Scientist: The target is the molecular chaperone Tir, with this sequence: MAATRTEEDLDTFQTISNWLGDIGLITTKTDPEDALFVVEDEERGISNLVIDCEDPIVEIQQAIMGVPEGADTEHLFERLLQMNGALVHGAFVLSEDGTQIRFRDTLRLATLDLEELRGTINALHFGLEEYGDELIDLRRSLD

The starting minibinder is: SRALRRVEELLRAAEEAVAFPELREEALELARQAEEEVERSVESASLEDLRQMLKAIRRVQGLGFGPEGQIVVYRMIRRVKKRIAELEAQ

Predicted structure:
């Protein structure tokens, strides 16, 4: 069966797709060949969340806010580190070029199940619920 | 190189356009053109040019291109990273 590994890749893609639906996320775009999903749920504050399945890792990221060049970020970064201490999964992270704050989590593809994926989604949702108003205020303070 | 400069020009233009909602479709088209240039050049590009391409692509990661643009940008990242890994293994 020359296509066995390809069939396993498609099965994995379909399984994750089904789990995202079970979690209640709307898939707005996919790339099955590269195992990428873009999902949303406006009520939970989930917007353009990317699920990037790159064996052995599943990376999950959503843009949170931009960081203006030259902004006074000391308080912002202190608060983000403190928020991260309270998050059960994932973290607010700074992009490599320092221009964006993202929520990011990584999971192992080999042991991924519905509840692990749900845990990351719940952590993003609760992070936005708990800290959303503060994040808005912090963003405005950078202007 | 010529390919690197083209990718950088396209992505810079996409970044500028995406800041304006009325130019969202133009920004997406520019990102798609950058992906085409990456695909054409990635196998022949030097390691140094690939690293610079990756840096340029990452500057636009997460901008407001919408779902289609997210896919385009992530595909570029994966492709360039894959080639870098291949060259480093030689």
């Amino acid at each position: 069966m020359a296509a066995t590994r390809t069939e396993e890749d498609l099965d994995t893609f379909q399984t994750i797709s089904n789990w995202l639906g079970d979690i209640g996320l709307i898939t707005t775009k996919t790339d099955p060949e590269d195992a990428l999903f873009v999902v949303e749920d406006e009520e939970r504050g989930i917007s353009n969340l990317v699920i990037d399945c790159e064996d052995p890792i599943v990376e999950i990221q959503q843009a949170i806010m931009g960081v203006p060049e030259g902004a006074d970020t000391e308080h912002l970064f202190e608060r983000l580190l403190q928020m991260n201490g309270a998050l059960v999964h994932g973290a607010f992270v700074l992009s490599e070029d320092g221009t964006q704050i993202r929520f990011r989590d990584t999971l192992r593809l080999a042991t991924l199940d519905l509840e692990e994926l749900r845990g990351t989604i719940n952590a993003l949702h609760f992070g936005l619920e708990e800290y959303g108003d503060e994040l808005i205020d912090l963003r405005r303070s950078l202007d | 190189s010529r390919a690197l400069r083209r990718v950088e020009e396209l992505l810079r233009a996409a970044e500028e356009a995406v800041a304006f909602p009325e130019l969202r479709e133009e920004a997406l088209e520019l990102a798609r053109q950058a992906e085409e240039e990456v695909e054409r050049s990635v196998e022949s590009a030097s390691l140094e040019d690939l690293r610079q391409m990756l840096k340029a692509i990452r500057r636009v990661q997460g901008l407001g291109f919408g779902p289609e643009g997210q896919i385009v940008v992530y595909r570029m990242i994966r492709r360039v990273k894959k080639r870098i890994a291949e060259l480093e293994a030689q």

All structures and binding effects discussed here are computed, not measured.

Is Q61P/E68R/Y74D an upgrade to the binder?

Colleague: No, it is predicted to be a large downgrade. In the starting design, binder Tyr74, on helix 4, lies against target Leu36, Val50 and Asp52 and hydrogen-bonds to the target's Gln61. The binder's own Gln61 rests on target Arg102, and its Glu68 on target Lys29. The variant cannot be placed reliably. Aspartate near Asp52 and arginine near Lys29 could both be repelled, and proline could distort the loop, but their effects cannot be separated.

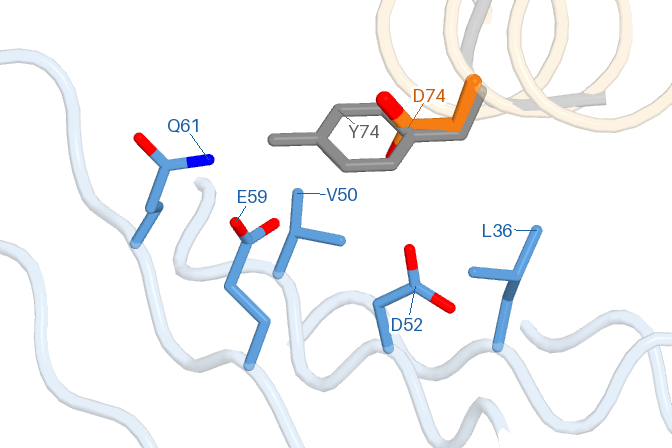
Y74D laid onto the earlier pose, with the old side chain gray, the new one orange, and target Leu36, Val50, Asp52 and Gln61 among the residues in blue. Each close-up shows one of several predicted models, with close polar atoms joined by dashes; the text goes by what most predictions agree on, which may be fewer bonds.

Scientist: Is E86A expected to be affinity-enhancing or affinity-reducing?

Colleague: Expected to be neither, so it is not kept. Binder position 86 lies near the end of helix 4, where neither glutamate nor alanine makes lasting contact with the target.

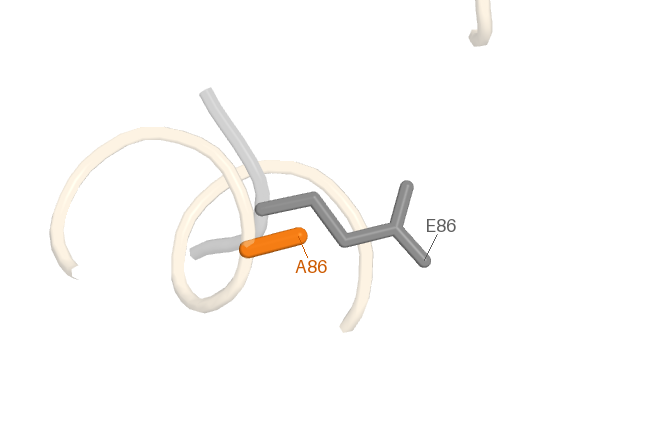
E86A, with no target residue close enough to draw.

Scientist: Would you expect Q61I/G62I/Y74T to destabilise the complex?

Colleague: Yes, it is likely destabilised severely, and no dependable binding arrangement emerges. Binder Gly62 only grazes target Ala63 and Gln100, next to binder Gln61's contact with target Arg102. Two branched isoleucines may crowd that loop, while threonine is probably too short to cover the surface under binder Tyr74.

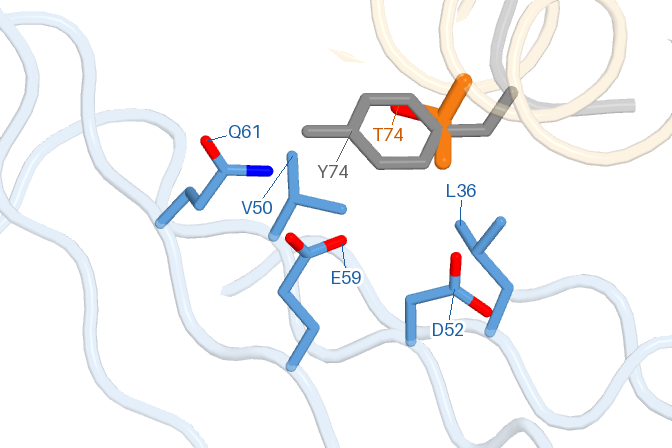
Y74T beside target Leu36, Val50, Asp52 and Gln61.

Scientist: Say we engineer K81V into the binder. Gain, loss, or no real change in binding?

Colleague: A predicted loss. Binder Lys81, on helix 4, forms a salt bridge with target Glu54. Valine is short and uncharged, and with it the binder's placement becomes uncertain, suggesting that the charge pair helps hold this end of the helix.

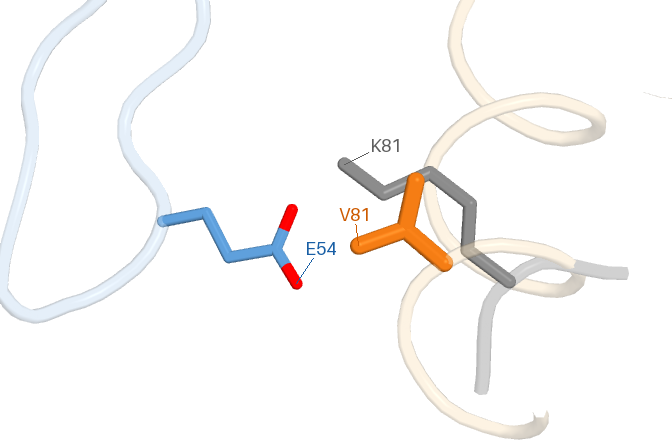
K81V beside target Glu54.

Scientist: True or false: P67F/I71V/R78H strengthens binding.

Colleague: False; predicted binding gets much weaker, with no clear docking position. Along helix 4, binder Pro67 sits on target Thr28 and Val38, and binder Ile71 nestles among target Lys29, Asp31, Leu36 and Val38. Binder Arg78 pairs with target Asp52 and hydrogen-bonds to the backbone of Asp34 and Cys53. Phenylalanine adds bulk, valine removes some, and histidine lacks arginine's reach and dependable charge. Any of these could contribute.

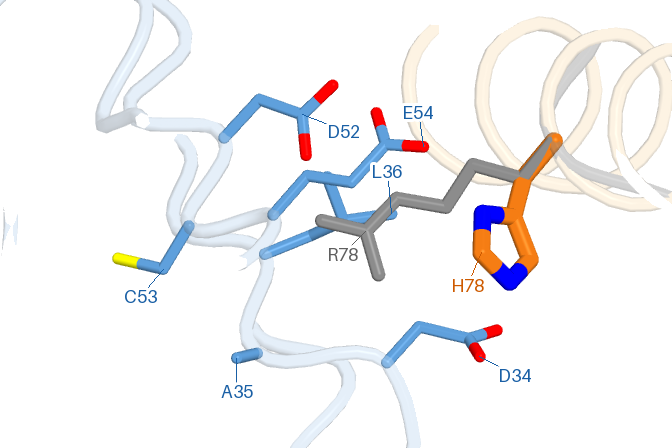
R78H laid onto the earlier pose, near target Asp34, Asp52, Cys53 and Glu54.

Scientist: Summarise the binding consequence of G64P.

Colleague: Enhanced binding is predicted, making this the best design so far. Neither residue at this binder loop position steadily touches the target, so contacts do not explain the gain. Proline may stiffen the loop in a shape suited to binding.

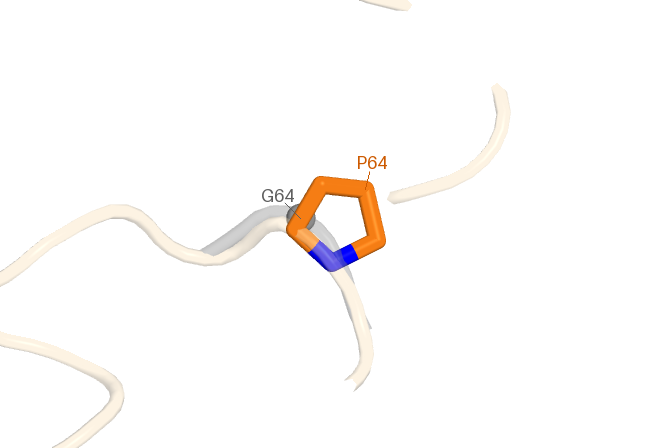
G64P, with no target residue near enough to show.

Scientist: With G64P carried forward, is Q70N an upgrade?

Colleague: No, a steep downgrade in the predictions. Binder Gln70, on helix 4, touches target Val38, Asn48 and Val50 and hydrogen-bonds to the Asn48 backbone. Asparagine keeps the amide but is one carbon shorter, and the variant has no well-defined placement. It may fill this spot too poorly.

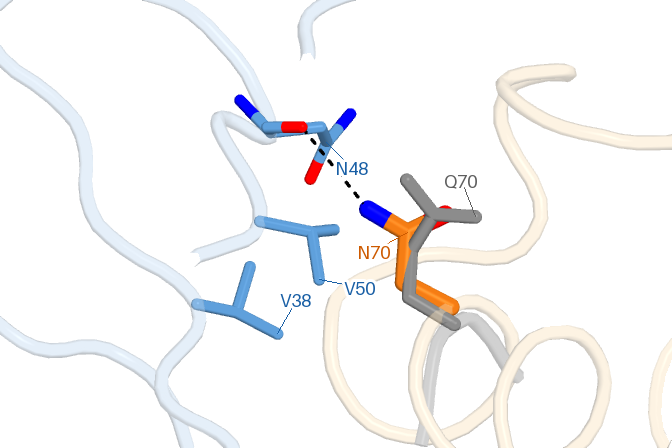
Q70N beside target Val38, Asn48 and Val50.

Scientist: Is P67I/I71V/R78H expected to enhance or reduce affinity?

Colleague: Expected to reduce it sharply, leaving the bound arrangement unresolved. In the best design so far, binder Pro67 and Ile71 together cover target Thr28 through Asp31, plus Leu36 and Val38, while binder Arg78 bridges to target Asp52 and Glu54. Both variants containing I71V/R78H fare badly, perhaps through looser packing and lost charge pairing, but both also replace the proline.

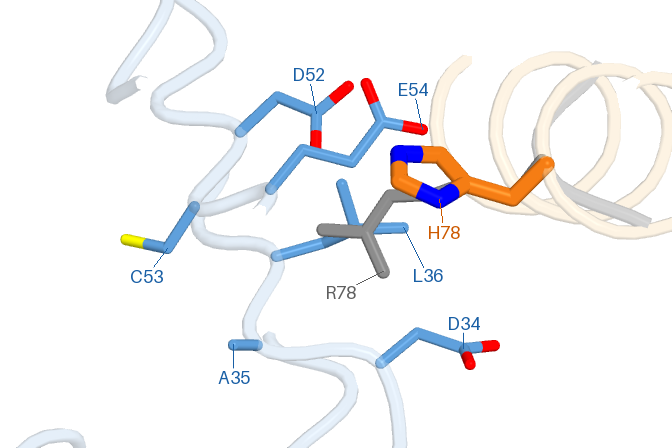
R78H overlaid on the earlier pose, with target Asp34, Leu36, Asp52 and Glu54.

Scientist: Would you expect Q70R to destabilise the complex?

Colleague: Yes, it is likely destabilised a great deal. Binder Gln70's neutral side chain fits against target Val38, Asn48 and Val50, whereas no trustworthy fit emerges with arginine. A long, charged side chain may be hard to accommodate beside two valines. Together with Q70N, this suggests a position sensitive to size and shape.

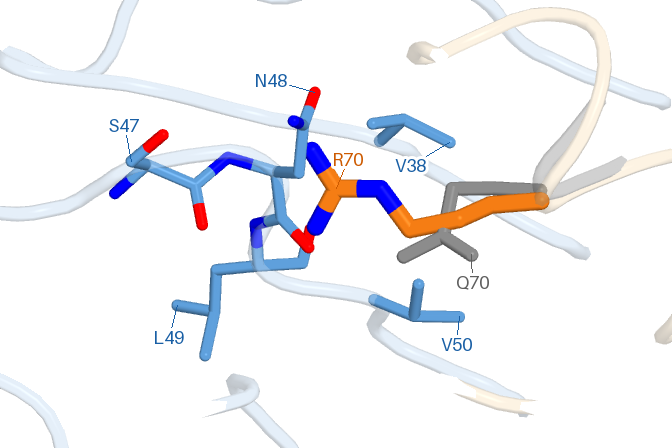
Q70R laid onto the earlier pose, near target Val38, Ser47, Asn48 and Val50.

Scientist: Say we introduce Q61Y. Gain, loss, or no real change?

Colleague: A large predicted loss. Gln61 in the binder's loop leans against target Arg102. Aromatic rings can stack on arginine, but with tyrosine the binder finds no convincing position. The ring may not suit the space or the loop's shape.

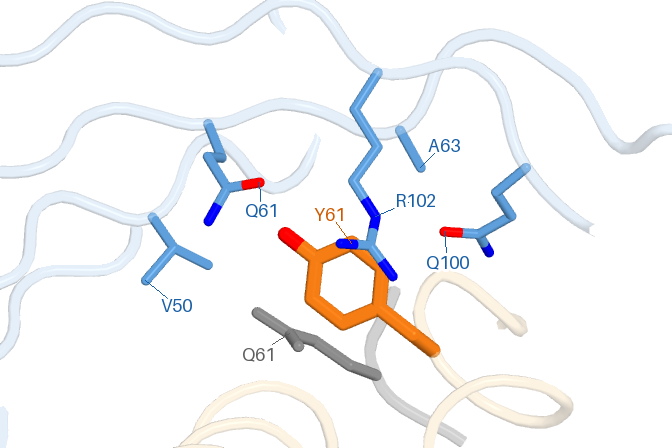
Binder mutation Q61Y near target Val50, Gln61, Ala63, Gln100 and Arg102.

Scientist: True or false: I71V/Y74G/R78N strengthens binding.

Colleague: False; modelled binding is far weaker, and the new contacts cannot be assigned. These mutations shorten side chains on successive turns of helix 4. That probably strips away much of the cover that binder Ile71 and Tyr74 give target Leu36, Val38 and Val50, along with binder Arg78's salt bridges to target Asp52 and Glu54.

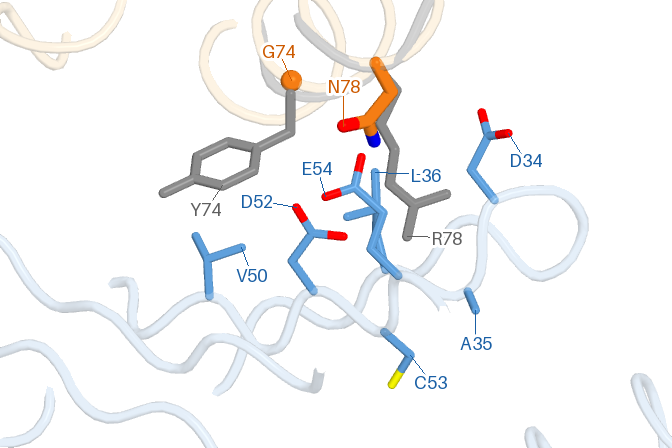
Y74G/R78N overlaid on the earlier pose, near target Asp34, Leu36, Val50, Asp52 and Glu54.

Scientist: Summarise what L63Y/Q70H/Y74F does to binding.

Colleague: Greatly reduced binding is predicted, without a settled orientation. Binder Leu63, in the loop, only brushes target Gln100, and tyrosine adds bulk there. Histidine replaces the binder amide that bonds to target Asn48, and phenylalanine lacks the hydroxyl that bonds to target Gln61. This variant cannot tell us which change matters most.

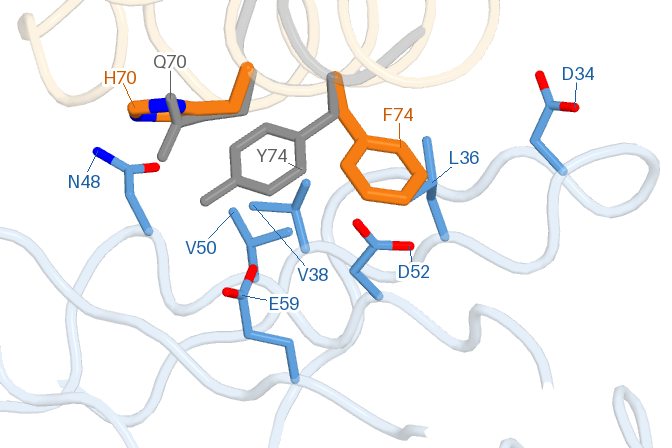
Q70H/Y74F laid onto the earlier pose, near target Leu36, Val38, Asn48, Val50 and Asp52.

Scientist: Is R58K an upgrade?

Colleague: Yes, a predicted upgrade, and it joins G64P in the best design so far. Binder Arg58, on helix 3, forms a salt bridge with target Glu96, and lysine does too. The smaller charged group may fit more comfortably, but the contacts alone do not explain the improvement.

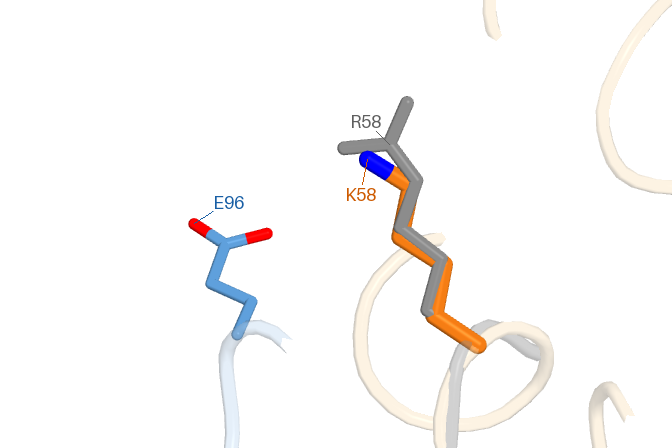
R58K beside target Glu96.

Scientist: Is Q61E/E68Y/K81R expected to be affinity-enhancing or affinity-reducing?

Colleague: Expected to be strongly reducing. Beforehand, binder Gln61, Glu68 and Lys81 meet target Arg102, Lys29 and Glu54, respectively; afterwards, the interface is uncertain. Glutamate might seem a good partner for Arg102, and arginine keeps the charge facing Glu54, so charge matching alone is a poor guide. Losing the acid near Lys29 or disturbing the loop could be responsible.

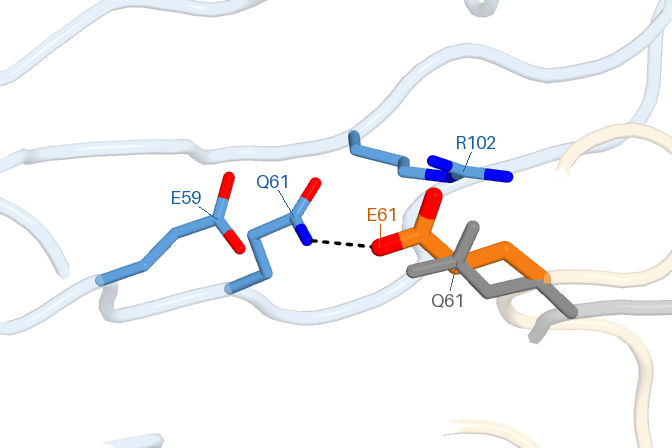
Binder mutation Q61E near target Glu59, Gln61 and Arg102.

Scientist: Would you expect A31L/R59H/Q70H to destabilise the complex?

Colleague: No, the complex is likely stabilised, and all three mutations are carried forward. On helix 3, binder His59 hydrogen-bonds to target Asp97 where arginine made a salt bridge. Binder His70 gives up glutamine's backbone hydrogen bond but rests against target Asn48 and Val50, so that bond appears dispensable. Binder position 31, on helix 2, has no lasting target contact either way. No single mutation can take the credit, but Q70H shows that a member of a losing combination can work in different company.

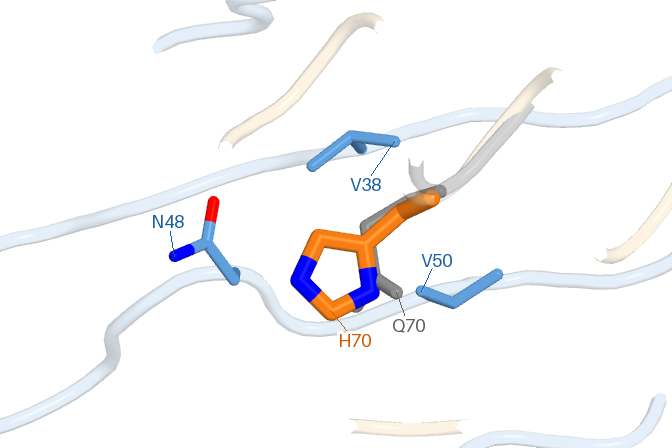
Q70H beside target Val38, Asn48 and Val50.

Scientist: Say we add E43Q/K81R/K82H. Gain, loss, or no real change?

Colleague: A predicted gain, and this becomes the best design so far. Binder Arg81 keeps lysine's salt bridge to target Glu54, which fits the idea that positive charge matters there. Binder positions 43, on helix 2, and 82, on helix 4, do not engage the target steadily before or after. Binder Arg78 even loses its hydrogen bond to the target's Cys53 backbone, so the contacts leave the gain unexplained.

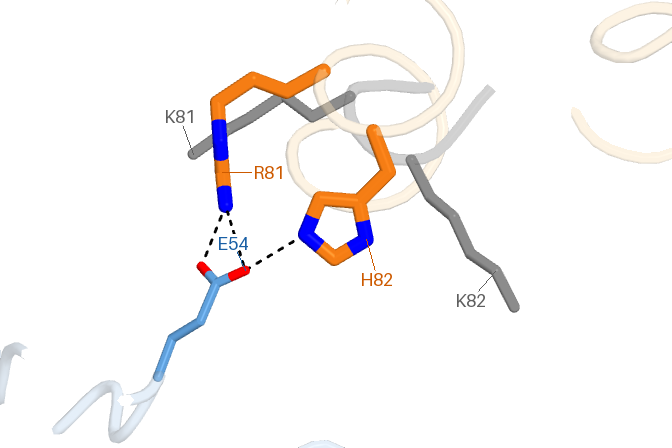
K81R/K82H with target Glu54.

Scientist: True or false: Y74H strengthens binding.

Colleague: False; computed binding gets weaker, so tyrosine stays. Binder His74 still touches target Leu36 and Val50 and now hydrogen-bonds to Asp52, but the bond to target Gln61 is gone. Tyrosine's larger ring and farther-reaching hydroxyl probably suit this partly nonpolar, partly polar patch better.

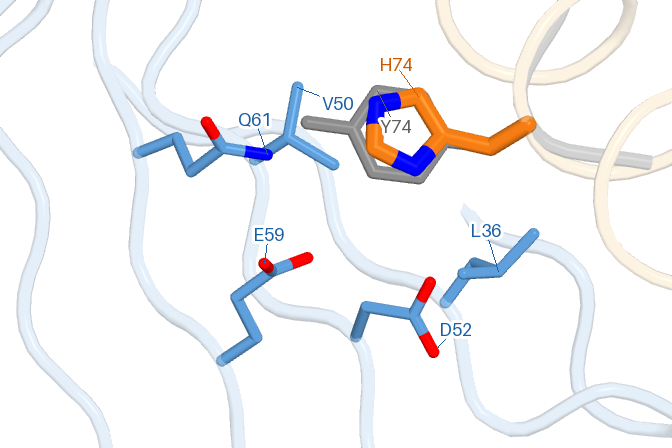
Y74H beside target Leu36, Val50, Asp52 and Gln61.

Scientist: Which design is best overall?

Colleague: The one carrying A31L/E43Q/R58K/R59H/G64P/Q70H/K81R/K82H, which is predicted to bind far better than the start, with a confidently modelled interface. Its sequence is: SRALRRVEELLRAAEEAVAFPELREEALELLRQAEEEVERSVQSASLEDLRQMLKAIKHVQGLPFGPEGHIVVYRMIRRVRHRIAELEAQ

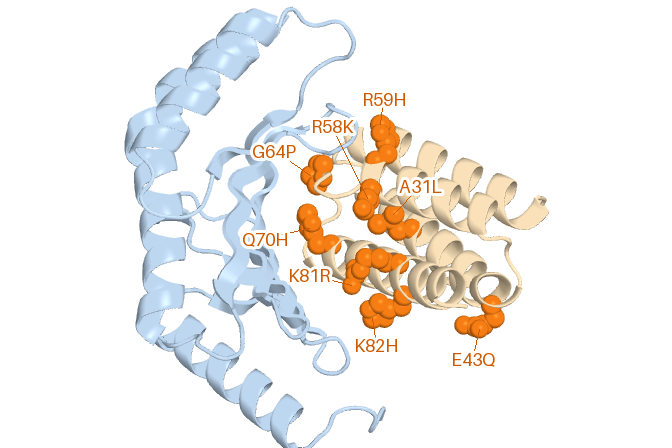
The final complex, with the target pale blue, the binder pale orange and side chains that differ from the start as orange spheres.

Scientist: What does this target want from a binder?

Colleague: The predictions favor a helix lying across the target's strands, with binder Pro67, Ile71 and Tyr74 covering the nonpolar patch of target Leu36, Val38 and Val50. Binder position 74 does best with tyrosine, which both packs and hydrogen-bonds, and position 70 accommodates glutamine or histidine. The case for Pro67, Ile71 and Arg78 rests on contacts and combined mutations only.

Around that core, they favor complementary charges: binder Arg75 with target Asp31, Arg78 with target Asp34 and Asp52, Arg79 with target Asp34, arginine or lysine at 81 with target Glu54, and Glu68 with target Lys29. On helix 3, binder Lys58 and His59 supply a positive charge and a hydrogen bond for target Glu96 and Asp97. In the binder's loop, they favor proline at 64 and keeping Gln61 and Gly62, which make backbone hydrogen bonds with target Arg102 and Gln100.

The predictions argue against shrinking the binder's central side chains, placing asparagine or arginine at 70, putting tyrosine at 61, or removing the positive charges that face the target's acidic residues.